The target was an isomerase from Betaproteobacteria, or possibly one domain of it. Its binding site lay mainly across β-strands, where aromatic and aliphatic side chains mixed with charged ones.

Target sequence: MKHADPRAAALIAGYETLTLAGLDKLAALYAEDCTFKDPFNEVRGRAAVRRVFEHMFETVKAPRFVVRHTIVEGDQCFLGWDFHAGDFVIRGASHLRFDAAGLVVDHRDYWDAAEELYEKLPVLGALMRLLKRRLRAT

The binder was an 83-residue minibinder of two helices joined by a loop.

Starting sequence: SKAEELKEVLEAVDKFAEDEERETQEELQLLKRLAGNNPDAKEIVEVMRRYQRFEKNFFEAAKLFIEELIEEAEEEEEEEASQ

Modelled complex:
């Protein structure tokens, strides 16, 4: 997908051409002190965002993004995309905010994963990780 | 006590779930305001709404699980107190 807004165009190109070798190019679209949140991650900083996508290449077979929809108004951007993960296609959405230099300062993903995929995630395991973090912090 | 610590975790999970629901709803409202009648927004809204339903169900299950742990801890404390 092409878009008239150069900030969105760079993101679309970055995601649609993303490879493991190209992670630095994608990371450069983010501000150094950015925030990133998706269903399983909440991290700060460009380096941490790079690590999230690196982990994706370590765990997902033949990952590939196709951007289908783009809304840009002011410093706000919403993307709708398909994520190909082996034989699965996951629909997702991103909400991003740009700084004055056009870099991403906030990024939040939403995934429309198949119910079967989410049901395979152990509710108990995720809950135990949350409890361990809470109990250790006290 | 173990039961008191678990009740604090339950409260934290409940607050976190409320904050997540509010944040997602605010972002949905923002998208609808920015997009107007743009048809691309419909597909993005649907993805966000499906995730919102999933997340709500996940936190409800988590709270029920913690409530079971609290009940078990309280039963253990009652047995010890009766010895």
């Amino acid at each position: 997908m092409k878009h008239a807004d150069p900030r969105a165009a760079a993101l679309i190109a970055g995601y649609e051409t993303l490879t493991l070798a190209g992670l630095d190019k994608l990371a450069a679209l983010y501000a150094e002190d950015c925030t990133f949140k998706d269903p399983f991650n909440e991290v700060r900083g460009r380096a941490a965002v790079r690590r999230v996508f690196e982990h994706m290449f370590e765990t997902v077979k033949a990952p590939r993004f196709v951007v289908r929809h783009t809304i840009v108004e002011g410093d706000q951007c919403f993307l709708g995309w398909d994520f190909h993960a082996g034989d699965f296609v996951i629909r997702g959405a991103s909400h991003l905010r740009f700084d004055a230099a056009g870099l991403v300062v906030d990024h939040r993903d939403y995934w429309d994963a198949a119910e079967e995929l989410y049901e395979k995630l152990p509710v108990l395991g995720a809950l135990m990780r949350l409890l361990k973090r809470r109990l250790r912090a006290t | 006590s173990k039961a008191e610590e678990l009740k604090e975790v339950l409260e934290a999970v409940d607050k976190f779930a409320e904050d997540e629901e509010r944040e997602t709803q605010e972002e949905l409202q923002l998208l609808k305001r920015l997009a107007g009648n743009n048809p691309d927004a419909k597909e993005i809204v649907e993805v966000m709404r499906r995730y919102q339903r999933f997340e709500k169900n996940f936190f409800e299950a988590a709270k029920l699980f913690i409530e079971e742990l609290i009940e078990e801890a309280e039963e253990e404390e009652e047995e010890e107190a009766s010895q």

All structures and outcomes were computed rather than measured, with each mutant's effect inferred from its modelled interface. Edits were made to the incumbent, the best binder so far, and were kept only when the mutant replaced it.

A41L+I44Y+M48E altered helix 2, where Ala41 grazed target Ile71, Ile44 lay against target His69, Phe78, Leu79 and Gly80, and Met48 met target Phe78 and Tyr110. Predicted binding deteriorated sharply. Neither Tyr44 nor Glu48 of the binder reached target Phe78, suggesting that the loss of its nonpolar cover was costly.

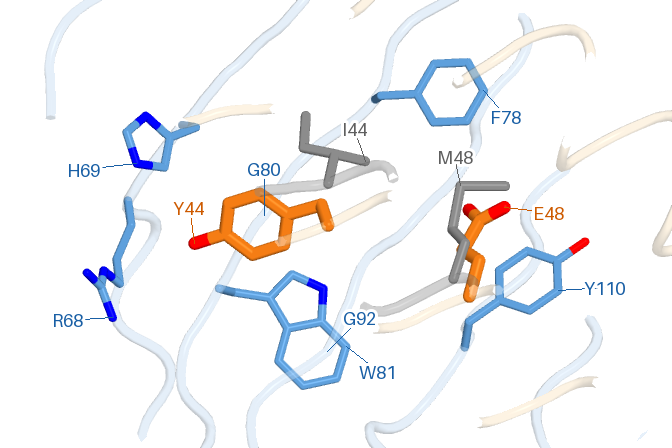
I44Y+M48E near target His69, Phe78 and Tyr110, with old side chains gray, new ones orange and target residues blue. Only one of the repeated predictions is pictured each time, with dashes for its possible hydrogen bonds; the text counts only contacts that most of the models share.

In E23D+L30F+I66V, binder Glu23 had formed salt bridges with target Lys37 and Arg108, Leu30 had touched target Gln76 and Phe78, and Ile66 had no steady partner. The model suggested essentially unchanged binding. The shorter aspartate lost both bridges, while the phenylalanine added target His95, perhaps in compensation.

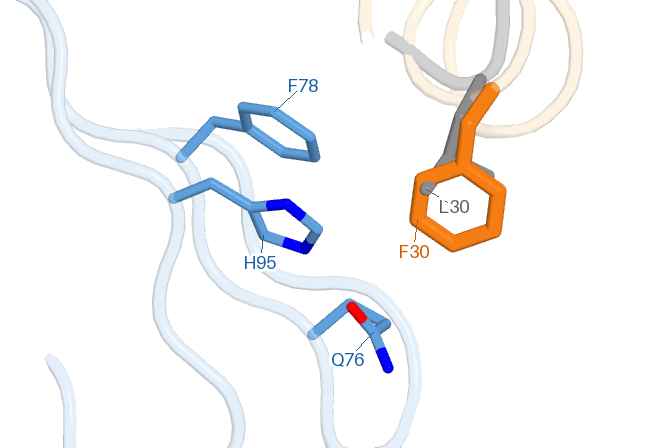
L30F beside target Gln76, Phe78 and His95.

A12S+L30S+Y51M changed the binder's noncontacting Ala12, its Leu30 beside target Gln76 and Phe78, and its Tyr51, which rested on target Pro39 and Tyr110. Carrying these edits, the binder was predicted to bind worse than the incumbent. Methionine kept the tyrosine's partners and added target Trp111, but binder positions 30 and 48 both lost target Phe78, a plausible source of the decline.

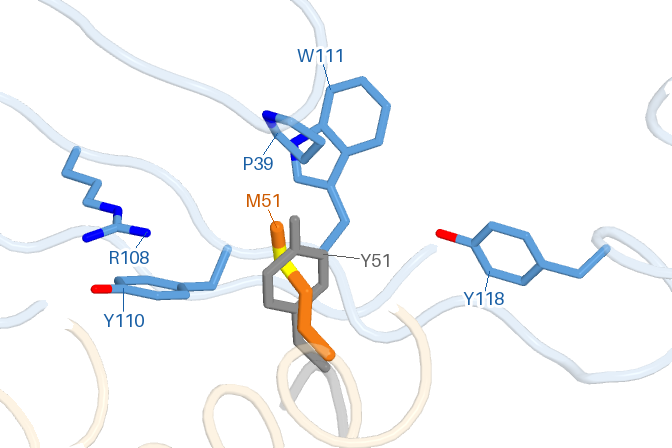
Y51M among target Pro39, Tyr110 and Trp111.

L30W+N38E+I44V replaced binder Leu30 and Ile44, both on target Phe78, and the loop's Asn38, which touched target Ile71. Computed binding fell far below the incumbent's. Tryptophan kept the leucine's partners, but glutamate scarcely reached the target. Valine touched target Ile71 and Phe78 while losing His69, Leu79 and Gly80, and was probably too short to fill the same space.

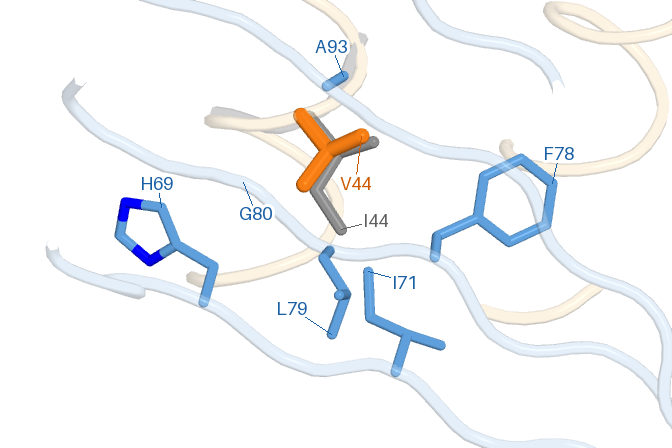
I44V near target His69, Ile71 and Phe78, with the old binder laid onto the new pose.

K15E+E20Y+L64E changed binder Glu20, which bridged to target Lys37 and Arg108, and two residues without steady contacts. The prediction pointed to poorer binding. Tyrosine only brushed the two basic residues, and polar contacts gained elsewhere apparently did not make up for the lost charge pairing.

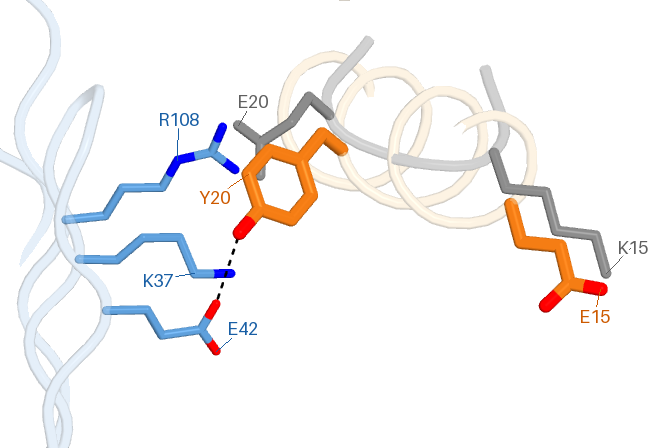
E20Y+K15E with target Lys37, Glu42 and Arg108.

Before E23F+L31M+R50Y, binder Glu23 paired with target Lys37 and Arg108, Leu31 touched target Phe78, and Arg50 paired with target Asp112 while lying near the like-charged Arg91. The mutant was expected to bind worse than the incumbent. Methionine retained its contact, and the new rings leaned on target Arg108 and Asp112, probably poor substitutes for salt bridges.

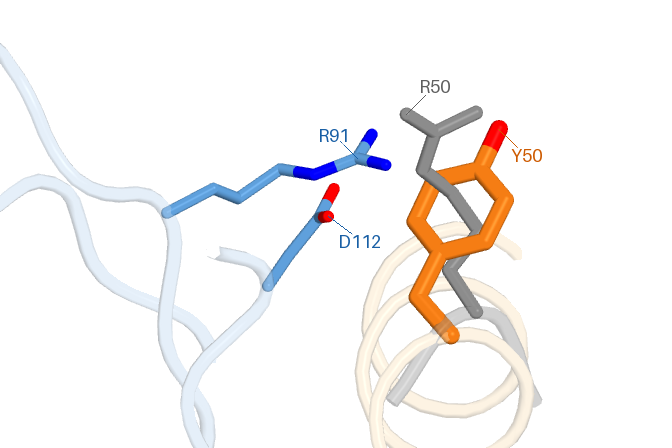
R50Y beside target Arg91 and Asp112.

L31F+N38Y+A62L enlarged binder Leu31 on target Phe78, Asn38 on target Ile71, and Ala62, which grazed target Leu127. Modelled binding held steady. Phenylalanine added target Ile71, and tyrosine hydrogen-bonded to target Glu73 and the Val72 backbone. However, the binder shifted and its Glu20 lost the bridge to target Arg108, so gains and losses may have cancelled.

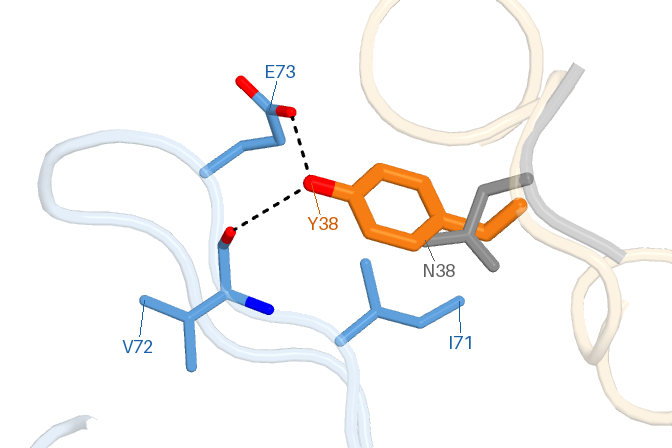
N38Y near target Ile71, Val72 and Glu73, with the old binder superimposed on the new pose.

L31Q+E43F+V47L altered binder Leu31 on target Phe78, Glu43 on target His69, and Val47 on target Arg91, Gly92 and Ala93. The calculation suggested much poorer binding. The binder could not be placed reliably, so no contacts could explain the result.

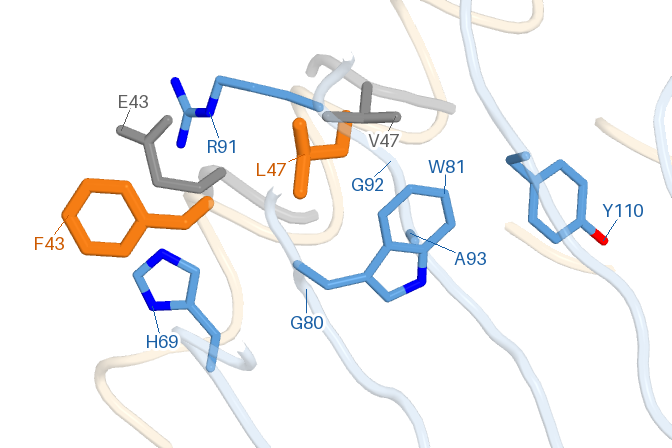
V47L+E43F with target His69, Arg91, Gly92 and Ala93.

In D40L+R50F+F58E, binder Asp40 had hydrogen-bonded to target His69, Arg50 had paired with target Asp112, and Phe58 had touched target Ala126. With these edits, the binder was predicted to bind less well. Leucine stayed on target His69, phenylalanine met target Asp112 and Tyr118, and glutamate touched target Val123. Exchanging two polar bonds for simple packing may have contributed to the loss.

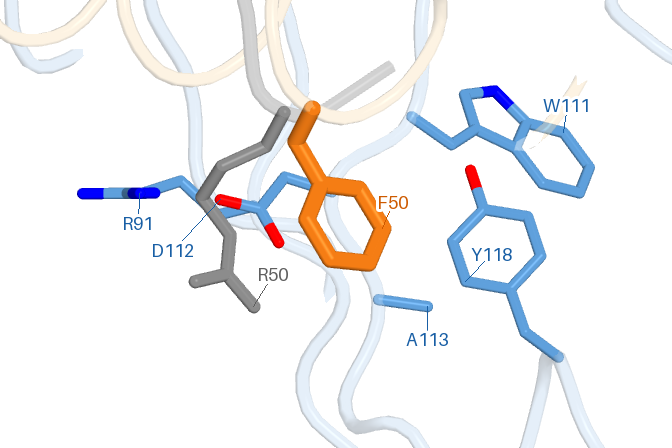
R50F near target Arg91, Asp112 and Tyr118.

L30N+I44L+F58Y changed binder Leu30 and Ile44, which shared target Phe78, and Phe58 on target Ala126. Predicted binding deteriorated. Asparagine hydrogen-bonded to target Gln76 but left Phe78, while leucine gained target Ile71 and lost His69 and Leu79. The tyrosine's hydrogen bonds to the backbone of target Val123 and Leu127 seemingly could not offset the altered fit on the strands.

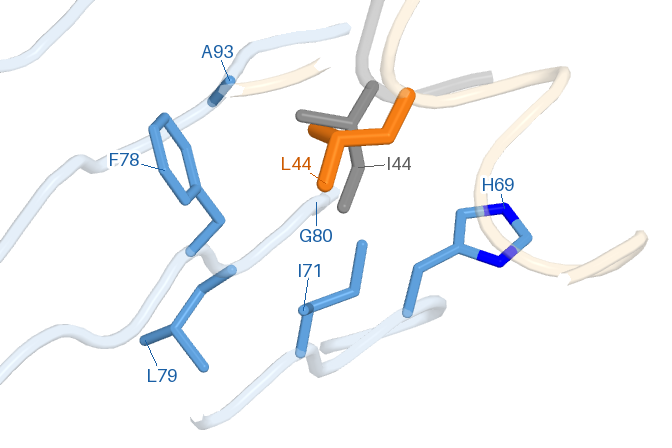
I44L among target Ile71, Phe78 and Gly80.

D40Y+E43S+V47Y replaced two binder acids beside target His69, along with the valine over target Arg91, Gly92 and Ala93. The model indicated poorer binding. Both tyrosines reached additional residues, yet binder Glu27 lost its hydrogen bond to target Tyr110, and binder Met48 left target Phe78. Added bulk may have disturbed the seating of the helices.

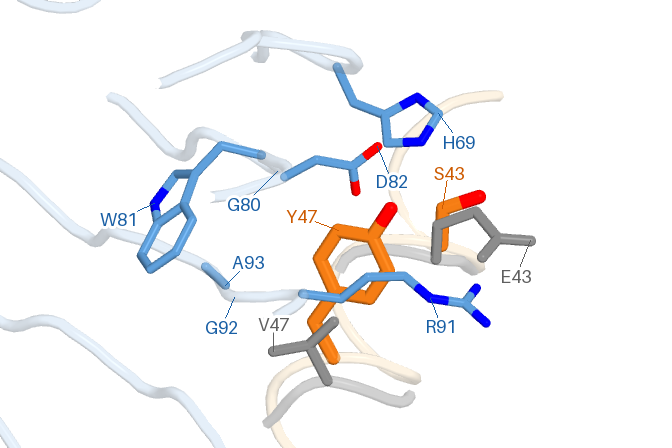
V47Y+E43S near target His69, Trp81 and Gly92.

In E27N+L34I+E68D, binder Glu27 had hydrogen-bonded to target His95 and Tyr110, Leu34 had touched target Glu73 and Gln76, and Glu68 had no steady contact. The mutant was predicted to bind better and became the incumbent, carrying all three edits forward. Asparagine kept both hydrogen bonds without a charge, and isoleucine met target Ile71, Glu73 and Phe78. Binder Glu46 also gained a salt bridge to target Arg91, and binder Val47 reached target Tyr110. Better nonpolar packing from helix 1 was a plausible cause, though no edit was tested alone.

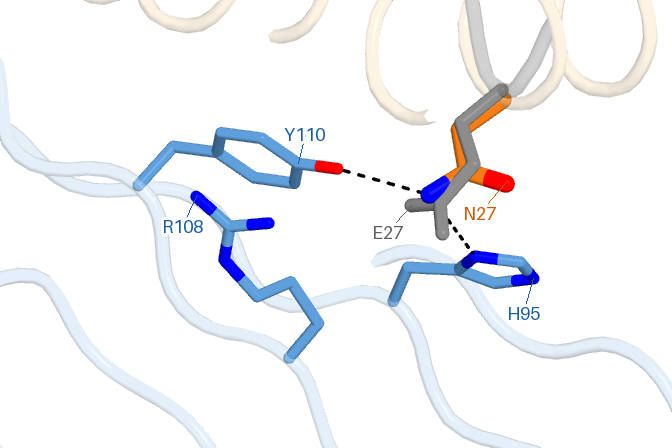
E27N beside target His95, Arg108 and Tyr110.

D40E+V47I+Y51K altered binder Asp40 on target His69, Val47 over the strand around target Gly92, and Tyr51 on target Pro39 and Tyr110. Computed binding declined relative to the new incumbent. Glutamate gained a hydrogen bond and isoleucine kept the valine's partners, but lysine lost target Pro39 and approached target Arg108, suggesting charge repulsion.

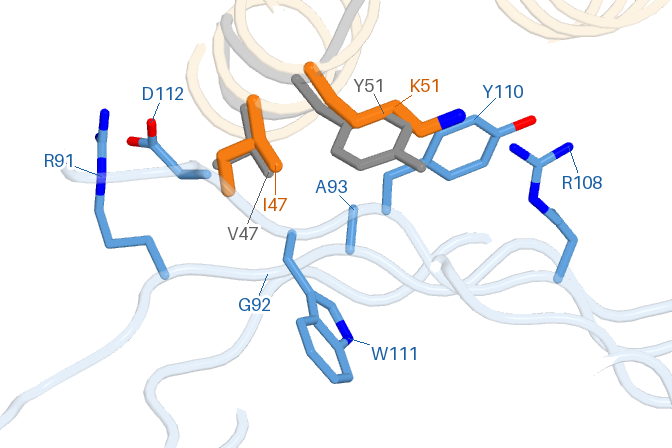
V47I+Y51K near target Gly92, Arg108 and Tyr110.

R50E+Y51N+E71A changed binder Arg50, paired with target Asp112, Tyr51 on target Pro39 and Tyr110, and the binder's noncontacting Glu71. The prediction suggested little change in binding. The new glutamate faced a like charge in target Asp112, but asparagine hydrogen-bonded to the backbone of target Trp111 and binder Glu55 paired with target Arg108, possibly balancing the cost.

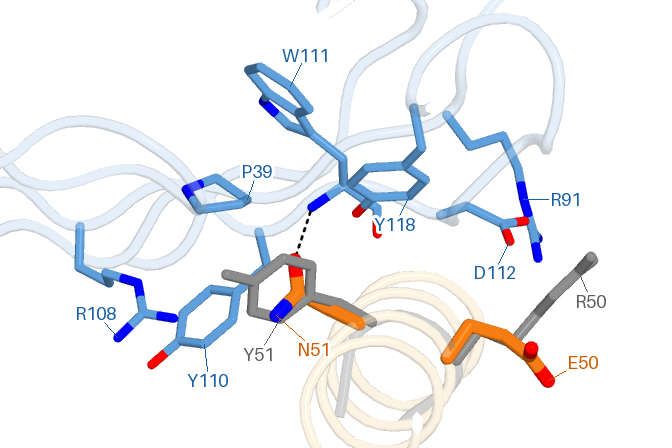
Y51N+R50E beside target Tyr110, Trp111 and Asp112.

Before K2H+I34Y+E43Q, binder Lys2 grazed target Thr138, Ile34 covered target Ile71, Glu73 and Phe78, and Glu43 bonded to target Arg68 and His69. So edited, the binder was expected to bind worse. Glutamine kept the hydrogen bond to target His69 but lost the Arg68 salt bridge, and tyrosine left target Ile71 and Phe78. Either loss could have mattered.

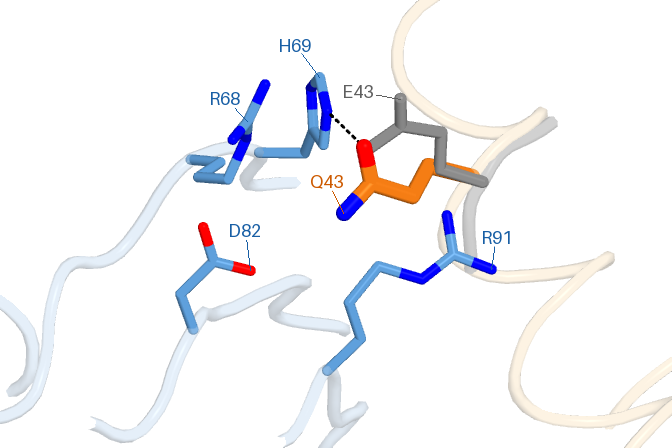
E43Q near target Arg68 and His69.

N27S+E43K+V45I replaced binder Asn27, bonded to target His95 and Tyr110, Glu43, bonded to target Arg68 and His69, and the binder's noncontacting Val45. Predicted binding stayed level with the incumbent's. Serine kept only the bond to target His95, and lysine merely touched target His69, which regained a hydrogen bond from binder Asp40. The salt bridge to target Arg68 thus seemed dispensable, casting more suspicion on I34Y in the preceding mutant.

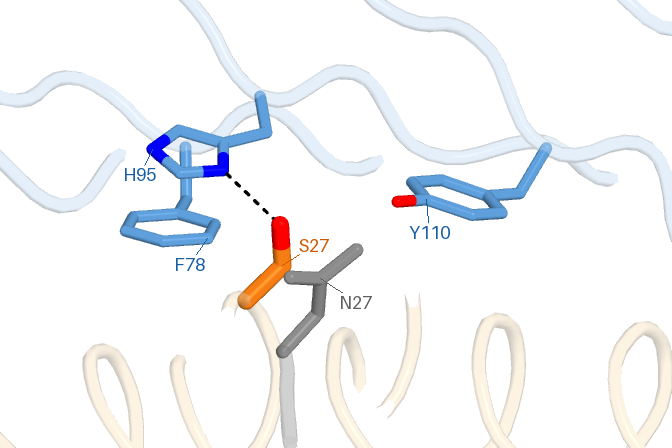
N27S beside target Phe78, His95 and Tyr110.

K2H+E5T+A35F changed two binder residues that grazed target Thr138, together with Ala35 on target Ile71. The model suggested far poorer binding. Phenylalanine spread over target Ile71, Val72, Glu73 and Phe78, apparently crowding out its neighbours: binder Leu30 and Ile34 both lost target Phe78, and the isoleucine also lost target Ile71.

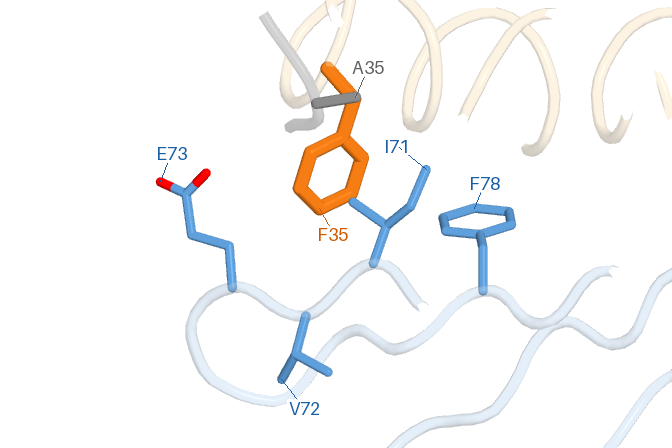
A35F among target Ile71, Val72, Glu73 and Phe78.

In F16Y+N27S+R50N, binder Phe16 had no steady contact, Asn27 had bonded to target His95 and Tyr110, and Arg50 had paired with target Asp112 close to target Arg91. Carrying these edits, the binder was predicted to bind better than the incumbent and replaced it. Tyrosine only brushed target Lys37 and Glu42, and serine held target His95. Asparagine hydrogen-bonded to target Asp112 without placing a positive charge near Arg91. Relief of that repulsion was a reasonable explanation, although the edits were not separated.

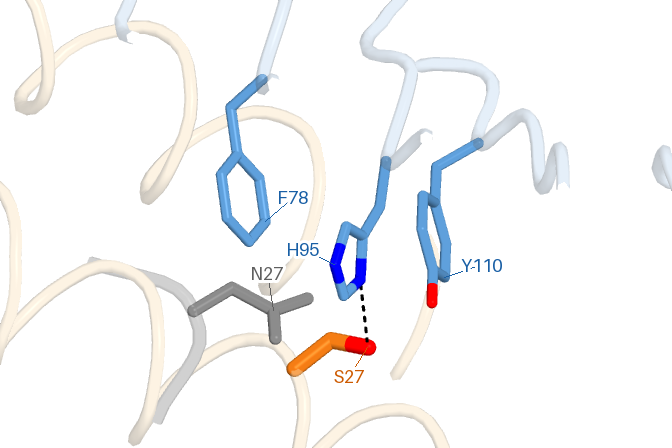
N27S with target Phe78, His95 and Tyr110.

This mutant was the best design overall, with a confidently modelled interface and far better predicted binding than the start, from which it differed by F16Y+E27S+L34I+R50N+E68D.

Final sequence: SKAEELKEVLEAVDKYAEDEERETQESLQLLKRIAGNNPDAKEIVEVMRNYQRFEKNFFEAAKLFIEDLIEEAEEEEEEEASQ

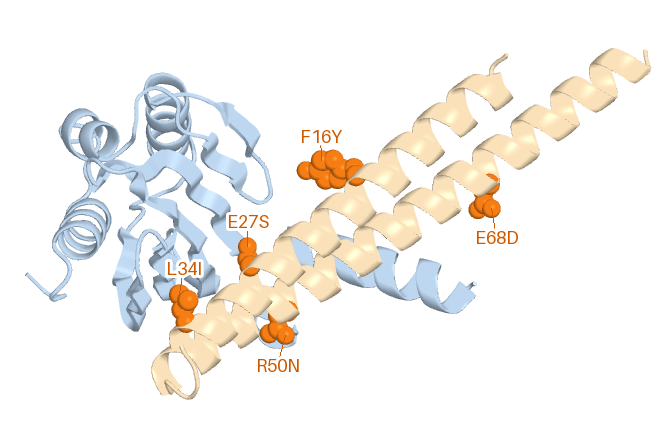
The whole final complex, with the target pale blue, the binder pale orange and side chains that differ from the start as orange spheres.

Because the edits came in groups, preferences at single positions remained inferences. The predictions favored a nonpolar cover over target Ile71 and Phe78, supplied by binder Leu30, Leu31, Ile34, Ile44 and Met48, with a small Ala35 beside it and a compact Val47 over target Gly92. Phenylalanine was tolerated at binder positions 30 and 31, but every mutant that replaced Ile44 or Val47 fared worse, even when the substitution was conservative.

Around this core, the predictions favored acids at binder positions 20 and 23 facing target Lys37 and Arg108, a small neutral hydrogen-bonding residue at 27 for target His95, and a neutral polar residue at 50, near the opposite charges of target Arg91 and Asp112. Tyrosine suited binder position 51 against target Tyr110, though asparagine was tolerated. The predictions disfavored aromatic rings at binder positions 34, 35 and 50, small polar residues at 30, and a positive charge at 51. Above all, new contacts did not pay when they came at the expense of the existing packing on target Phe78.